Biochemist: The surface this nanobody covers on DafA, a protein from Desulfovibrionaceae, is a set of helices and neighbouring loops, with hydrophobic side chains among charged ones.

The target, possibly one domain of the protein, is: MEIKHIVIAGSLPARSERLSLAQVQELTGLDSAVVGELIELGWITPERTTSEAFLFRSRDVYRLRKLDRIKRDFELPLLGASIVVDLLERIEYLEGKVNELHRLL

The starting nanobody is: EVQLVESGGGLVQPGGSLTLSCAASGSTLPINRWAWYRQAPGKKRELVAGITFGDDTNYMDSVKGRFTISRDNAKNSVYLQMNSLRAEDTAVYYCAAQALGFLTYARYWGQGTLVTVSS

Predicted complex (target, then binder):
Amino acid sequence: MEIKHIVIAGSLPARSERLSLAQVQELTGLDSAVVGELIELGWITPERTTSEAFLFRSRDVYRLRKLDRIKRDFELPLLGASIVVDLLERIEYLEGKVNELHRLL
Amino acid sequence: EVQLVESGGGLVQPGGSLTLSCAASGSTLPINRWAWYRQAPGKKRELVAGITFGDDTNYMDSVKGRFTISRDNAKNSVYLQMNSLRAEDTAVYYCAAQALGFLTYARYWGQGTLVTVSS
């Protein structure tokens, strides 16, 4: 299935592997101000076009939705939620490494 | 306090290659994200490439296929392999590192290394 034209099993619009800010806001429910702050912090790193628009990857949407869920579920400030998401990603990475090592035993 | 030291800049002919390096010292927290930025005279600083602890990478469009970011966690270092260099790649290149998504302590900067692409 070509990812550029349809939403793949994550309910993401997949007409393109790159998403506009408007599409990101639609998929995440986040205000442009919040997304802008996360860009300034370097928490997400979208590409810029020559026309100054931001282009996001589908993984950026997944990360933003996780951030929003953590922020709401734990009533955290934006920065606190971003740290929790970072730590969860690190845990997932390290658990992957542990599983790899266990298969070698 | 985290200190970042870039190296590898210099003068190179168009079509040439350089490898930039950046080493972090003094961190009590692991670096979660690395990035290379560049700033040409009279222009805004722009993101060139980024890499996460889990090796997820991103690149600006104009460098895709020519530049490769990589990291070595054991050496607490990040690298930028720059191939097929063009005059428009001339800039001061800055290493940036982010330990966690914490605003005040989230991102550290190096002092920059100059890359000049000229005949």

Structural biologist: All structures and outcomes here are computed predictions, not measurements. Numbering runs sequentially along each chain, without an antibody scheme. Each step mutates the best design so far, the template.

Biochemist: What does Thr52Asp do in CDR2?

Structural biologist: It scores above the starting design and becomes the template. The threonine has no steady partner, whereas the aspartate forms a salt bridge with target Arg59, the likely source of the gain. Next door, binder Phe53 trades its packing against target Leu94 for Glu89.

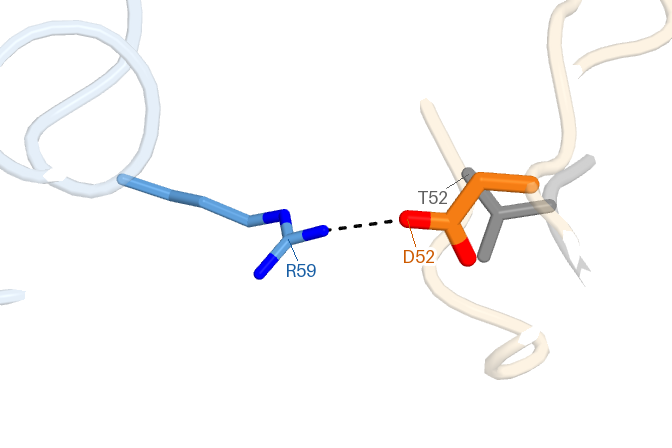
Thr52Asp is shown with target Arg59, with the old side chain in gray, the new one in orange and the target in blue. These views use one predicted model apiece and draw its polar contacts as dashes; the description keeps to bonds found in a majority of the models.

Biochemist: And Thr57Val + Tyr105Leu + Arg107His, across CDR2 and CDR3?

Structural biologist: That scores far below the template. Beforehand, the binder's Thr57 backbone hydrogen-bonds to target Arg57. Its Tyr105 lies against target Leu41, Leu79 and Ile83 and hydrogen-bonds to Asp86, while its Arg107 reaches target Leu41 and the Ile39 backbone. The variant cannot be placed reliably, so its contacts are unknown and no single mutation takes the blame.

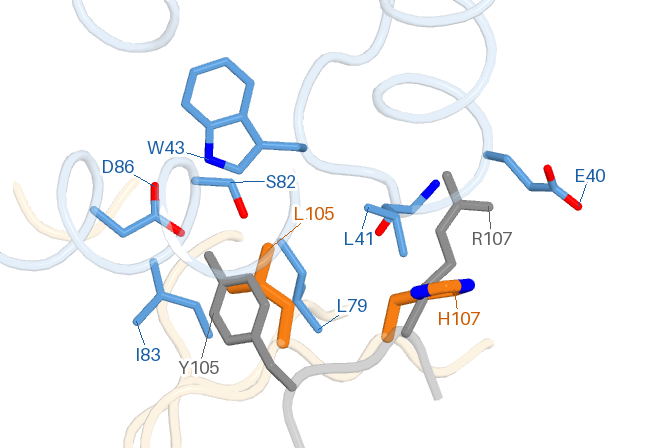
Tyr105Leu + Arg107His is shown with target Leu41, Leu79, Ile83 and Asp86.

Biochemist: How about Asn58Gln + Gln98Leu, in CDR2 and CDR3?

Structural biologist: The pair scores above the template and is carried forward. Binder Gln58 does what the asparagine does, hydrogen-bonding to target Thr45 and its backbone and resting against Arg57. Binder Gln98 only grazes the surface, but leucine packs against target Leu41 and Trp43. A nonpolar side chain plausibly suits that patch better, though neither mutation is tested alone.

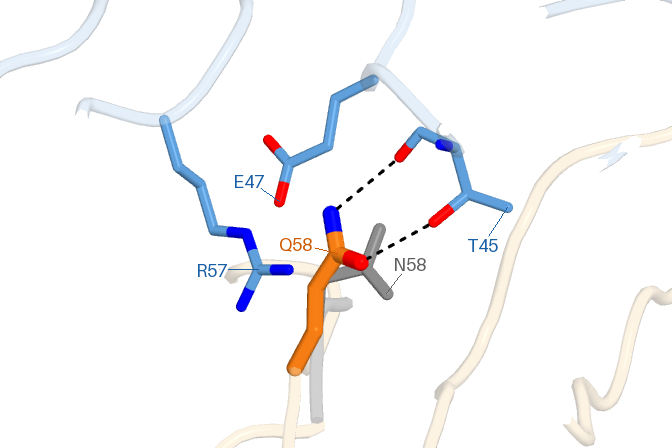
Asn58Gln is shown with target Thr45, Glu47 and Arg57.

Biochemist: What happens with Leu29Phe in CDR1?

Structural biologist: It scores about level with the template and is not kept. The leucine merely brushes target Leu87 and Arg90, and the phenylalanine finds no lasting contact, so little seems to be at stake.

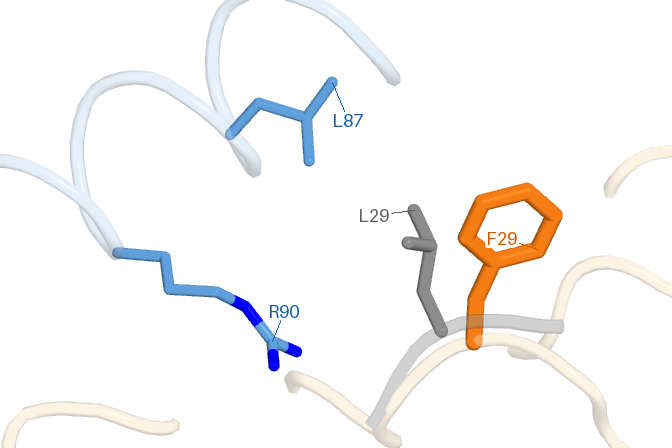
Leu29Phe is shown with target Leu87 and Arg90.

Biochemist: And Phe53Ile + Leu98Ile + Tyr105Phe, in CDR2 and CDR3?

Structural biologist: Together they score far below the template. There, binder Phe53 covers target Arg90, Tyr93 and Leu94, binder Leu98 meets target Leu41 and Trp43, and binder Tyr105 hydrogen-bonds to target Asp86. The mutations look conservative, yet they remove a ring, move a branch point and delete a hydroxyl. With no trustworthy pose for the variant, I cannot say which matters most.

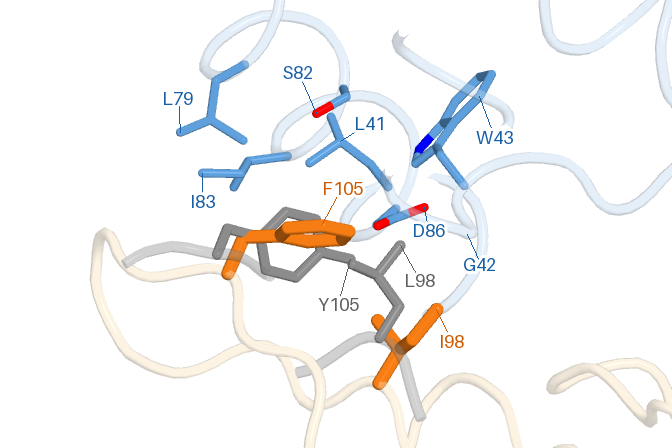
Leu98Ile + Tyr105Phe is shown with target Leu41, Trp43, Ile83 and Asp86.

Biochemist: What about Asp56Gly + Leu98Phe + Tyr105Phe, in the same loops?

Structural biologist: This also scores far below the template, with no dependable placement. Glycine removes the carboxylate that pairs with target Arg57 and Arg59, binder position 98 grows bulkier beside target Leu41 and Trp43, and the hydroxyl facing target Asp86 is again missing. Any of these could contribute.

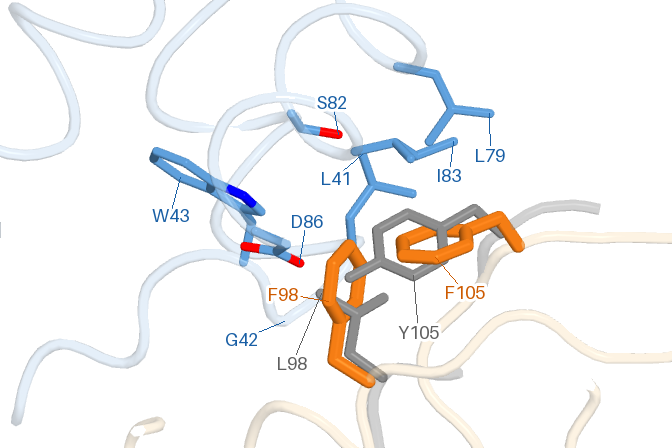
Leu98Phe + Tyr105Phe is shown with target Leu41, Trp43, Ile83 and Asp86.

Biochemist: How does Gln58Trp + Tyr105Asp + Ala106Val fare, again in CDR2 and CDR3?

Structural biologist: It scores far below the template. The mutations replace the amide that bonds to target Thr45, the ring on target Leu79 and Ile83, and an alanine that skims target Leu41. Binder Asp105 might be repelled by target Asp86, but the variant's position is too uncertain to confirm that.

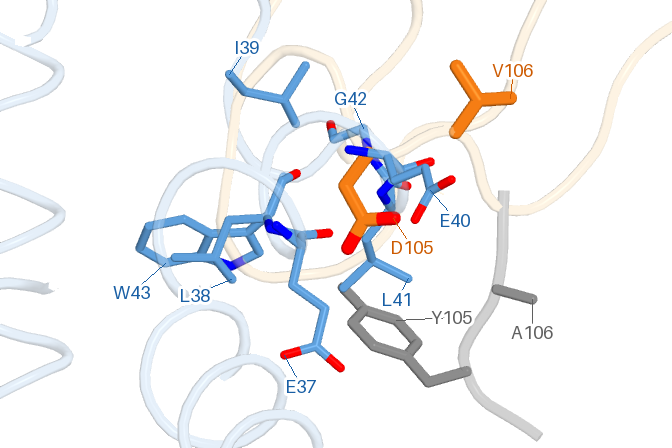
Tyr105Asp + Ala106Val is laid onto the template's pose, with target residues Glu37 through Trp43.

Biochemist: What does Asp56Gly do alone?

Structural biologist: It scores below the template. This CDR2 aspartate forms salt bridges with target Arg57 and Arg59, while glycine makes no stable contact. Binder Leu100 gains packing against target Ile83, apparently too little to make up for the lost charge pairing.

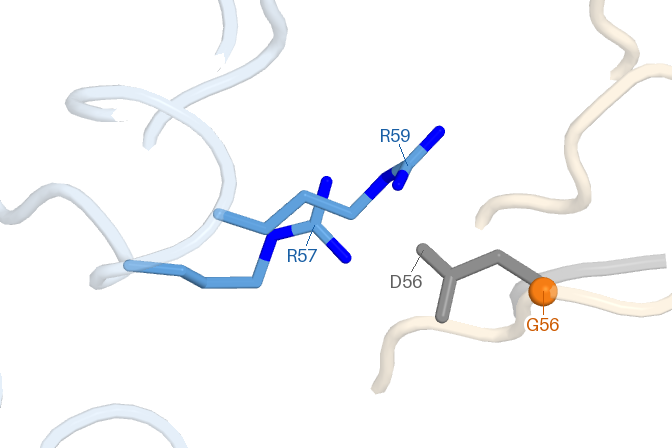
Asp56Gly is shown with target Arg57 and Arg59.

Biochemist: And Pro30Phe + Asn32Pro + Thr57Ala, in CDR1 and CDR2?

Structural biologist: The combination scores above the template and replaces it. The binder's Pro30 backbone and its Asn32 originally hydrogen-bond to target Arg90. Now the phenylalanine spreads over target Asp86, Leu87 and Arg90, and the new proline rests on Asp86. Binder position 57 hardly reaches target Arg57 either way. Elsewhere, binder Arg33 gains a hydrogen bond to target Thr45, and binder Met60 and Leu100 settle against target Glu47 and Ile83, respectively. Broader packing may outweigh the lost hydrogen bonds, but the credit belongs to the set.

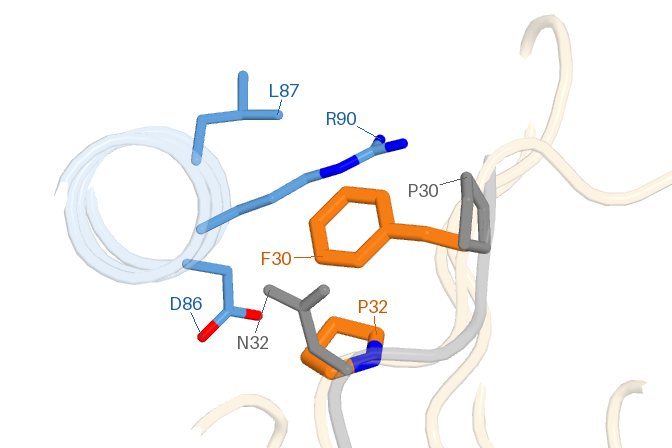
Pro30Phe + Asn32Pro is shown with target Asp86, Leu87 and Arg90.

Biochemist: What comes of Tyr105Arg in CDR3?

Structural biologist: It scores far below the template. The tyrosine packs against target Leu41, Leu79, Ser82 and Ile83 and hydrogen-bonds to Asp86. Arginine loses Leu41 but keeps the other packing, hydrogen-bonds to Ser82 and forms a salt bridge with Asp86. I infer that this largely nonpolar site prefers a neutral ring, since a salt bridge need not repay the cost of stripping water from a charge.

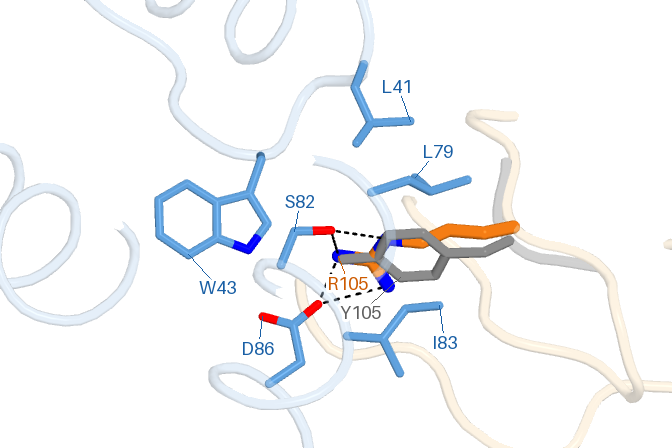
Tyr105Arg is shown with target Leu41, Leu79, Ser82, Ile83 and Asp86.

Biochemist: And Phe30Ala + Tyr105Ile, in CDR1 and CDR3?

Structural biologist: That pair scores far below the template and yields no convincing complex. It removes both the ring over target Asp86, Leu87 and Arg90 and the ring against target Leu41, Leu79 and Ile83. Lost aromatic packing is a reasonable guess at the cause.

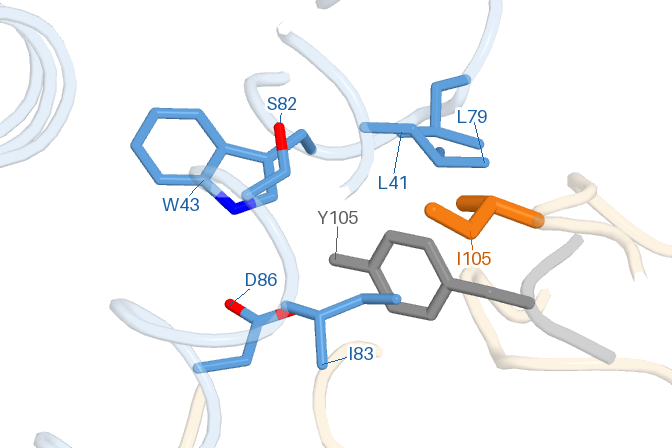
Tyr105Ile is laid onto the template's pose, with target Leu41, Leu79, Ile83 and Asp86.

Biochemist: How about Asp52Trp in CDR2?

Structural biologist: The variant scores far below the template. The salt bridge to target Arg59 gives way to glancing contact with target Trp43, Arg57 and Arg63. Binder Met60 also loses its packing, and binder Asp61 its backbone hydrogen bond, with target Glu47. Aspartate outscores both threonine and tryptophan here, which suggests that charge matters more than bulk.

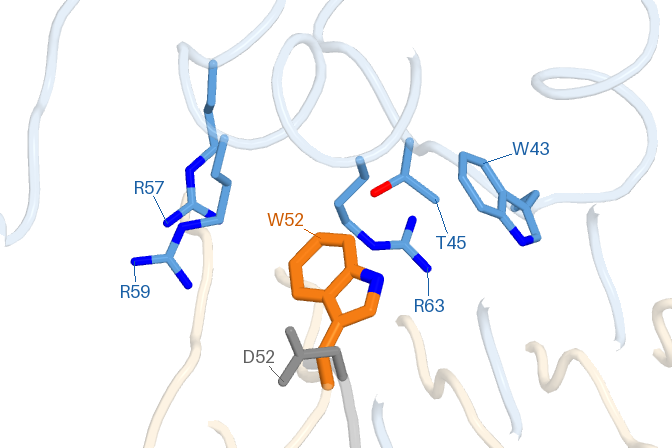
Asp52Trp is shown with target Trp43, Arg57, Arg59 and Arg63.

Biochemist: What does Phe30Leu + Arg33Ser + Gln58Asn do, in CDR1 and CDR2?

Structural biologist: It scores far below the template. The leucine keeps target Asp86 and Arg90 but misses Leu87. The serine hydrogen-bonds to the target's Gly42 backbone in place of the arginine's contact with Thr45. The asparagine holds the Thr45 backbone but loses the bond to its side chain. Every side chain gets smaller, and the losses may add up.

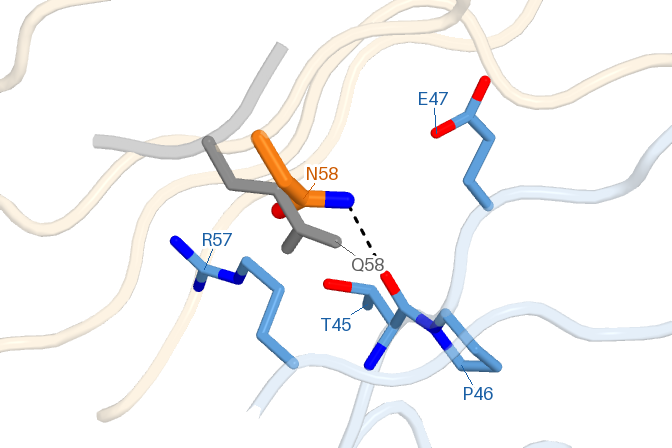
Gln58Asn is shown with target Thr45, Pro46, Glu47 and Arg57.

Biochemist: And Phe30Glu + Gly54Phe, in those same loops?

Structural biologist: They score far below the template. The glutamate forms a salt bridge with target Arg90 but gives up the ring's packing on Asp86 and Leu87. The new phenylalanine lies against target Glu89 and Tyr93, where glycine scarcely reaches Tyr93. Binder Leu100 also loses target Leu87, and binder Met60 and Asp61 lose contacts with target Glu47. The additions seem not to compensate, though the mutations cannot be judged separately.

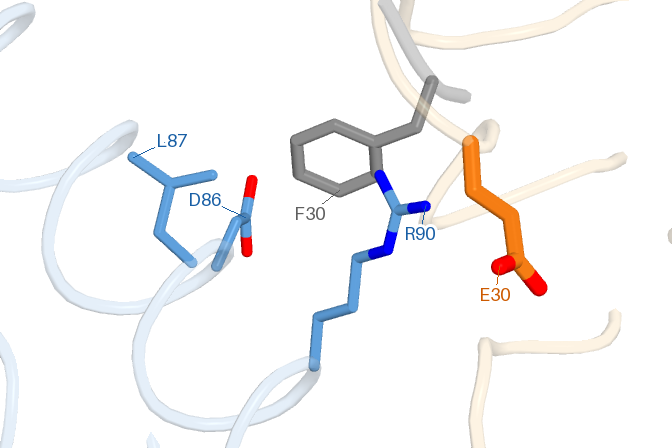
Phe30Glu is shown with target Asp86, Leu87 and Arg90.

Biochemist: What about Gln58Glu in CDR2?

Structural biologist: It scores below the template. Glutamate keeps a hydrogen bond to target Thr45 and adds a salt bridge with Arg57, but it loses the bond to the Thr45 backbone and sits near the target's negatively charged Asp60. An amide can donate a hydrogen bond and a carboxylate cannot, which, along with repulsion, may explain the drop.

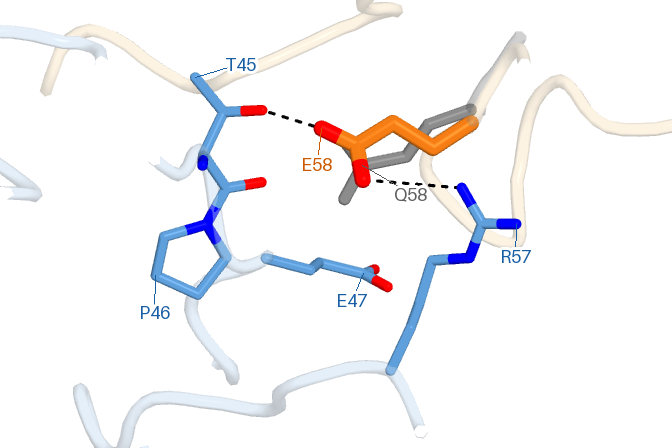
Gln58Glu is shown with target Thr45, Pro46, Glu47 and Arg57.

Biochemist: How does Phe30Pro + Asp52Thr + Leu98Gln fare, with a mutation in each CDR?

Structural biologist: It scores far below the template, and no reliable pose emerges. Restoring these starting residues removes the ring on target Leu87 and Arg90, the charge paired with target Arg59 and the leucine on target Leu41 and Trp43. That supports their joint value without ranking them.

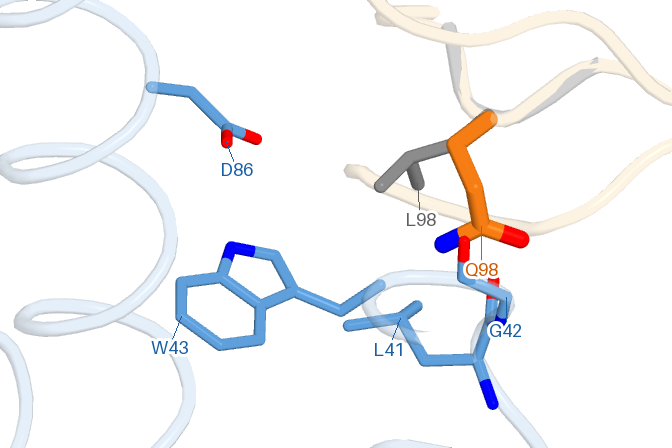
Leu98Gln is laid onto the template's pose, with target Leu41, Gly42, Trp43 and Asp86.

Biochemist: Which design is best overall?

Structural biologist: The one carrying Pro30Phe + Asn32Pro + Thr52Asp + Thr57Ala + Asn58Gln + Gln98Leu. It scores far above the start, and its interface is predicted with confidence.

Its sequence is: EVQLVESGGGLVQPGGSLTLSCAASGSTLFIPRWAWYRQAPGKKRELVAGIDFGDDAQYMDSVKGRFTISRDNAKNSVYLQMNSLRAEDTAVYYCAALALGFLTYARYWGQGTLVTVSS

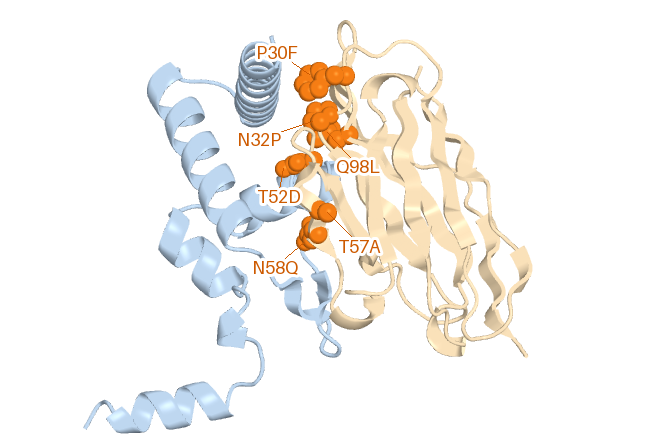
The whole final complex is shown with the target in pale blue, the binder in pale orange and the side chains that differ from the start as orange spheres.

Biochemist: So what does this target want from a binder?

Structural biologist: The predictions favor aspartates at binder positions 52 and 56, facing the target's Arg57 and Arg59 patch, and a neutral amide, glutamine, at binder position 58 for target Thr45. They also favor binder Tyr105, with its ring on target Leu41, Leu79 and Ile83 and its hydroxyl toward Asp86. Single mutations support each of these. From combinations only, they favor an aromatic ring at binder position 30 over target Asp86, Leu87 and Arg90, and leucine at binder position 98 against target Leu41 and Trp43.

They disfavor removing the CDR2 aspartates or replacing Tyr105. They also argue against trading packing or a backbone hydrogen bond for a salt bridge: the variants with binder Arg105, Glu30 or Glu58 each gain such a bridge and still score below the template.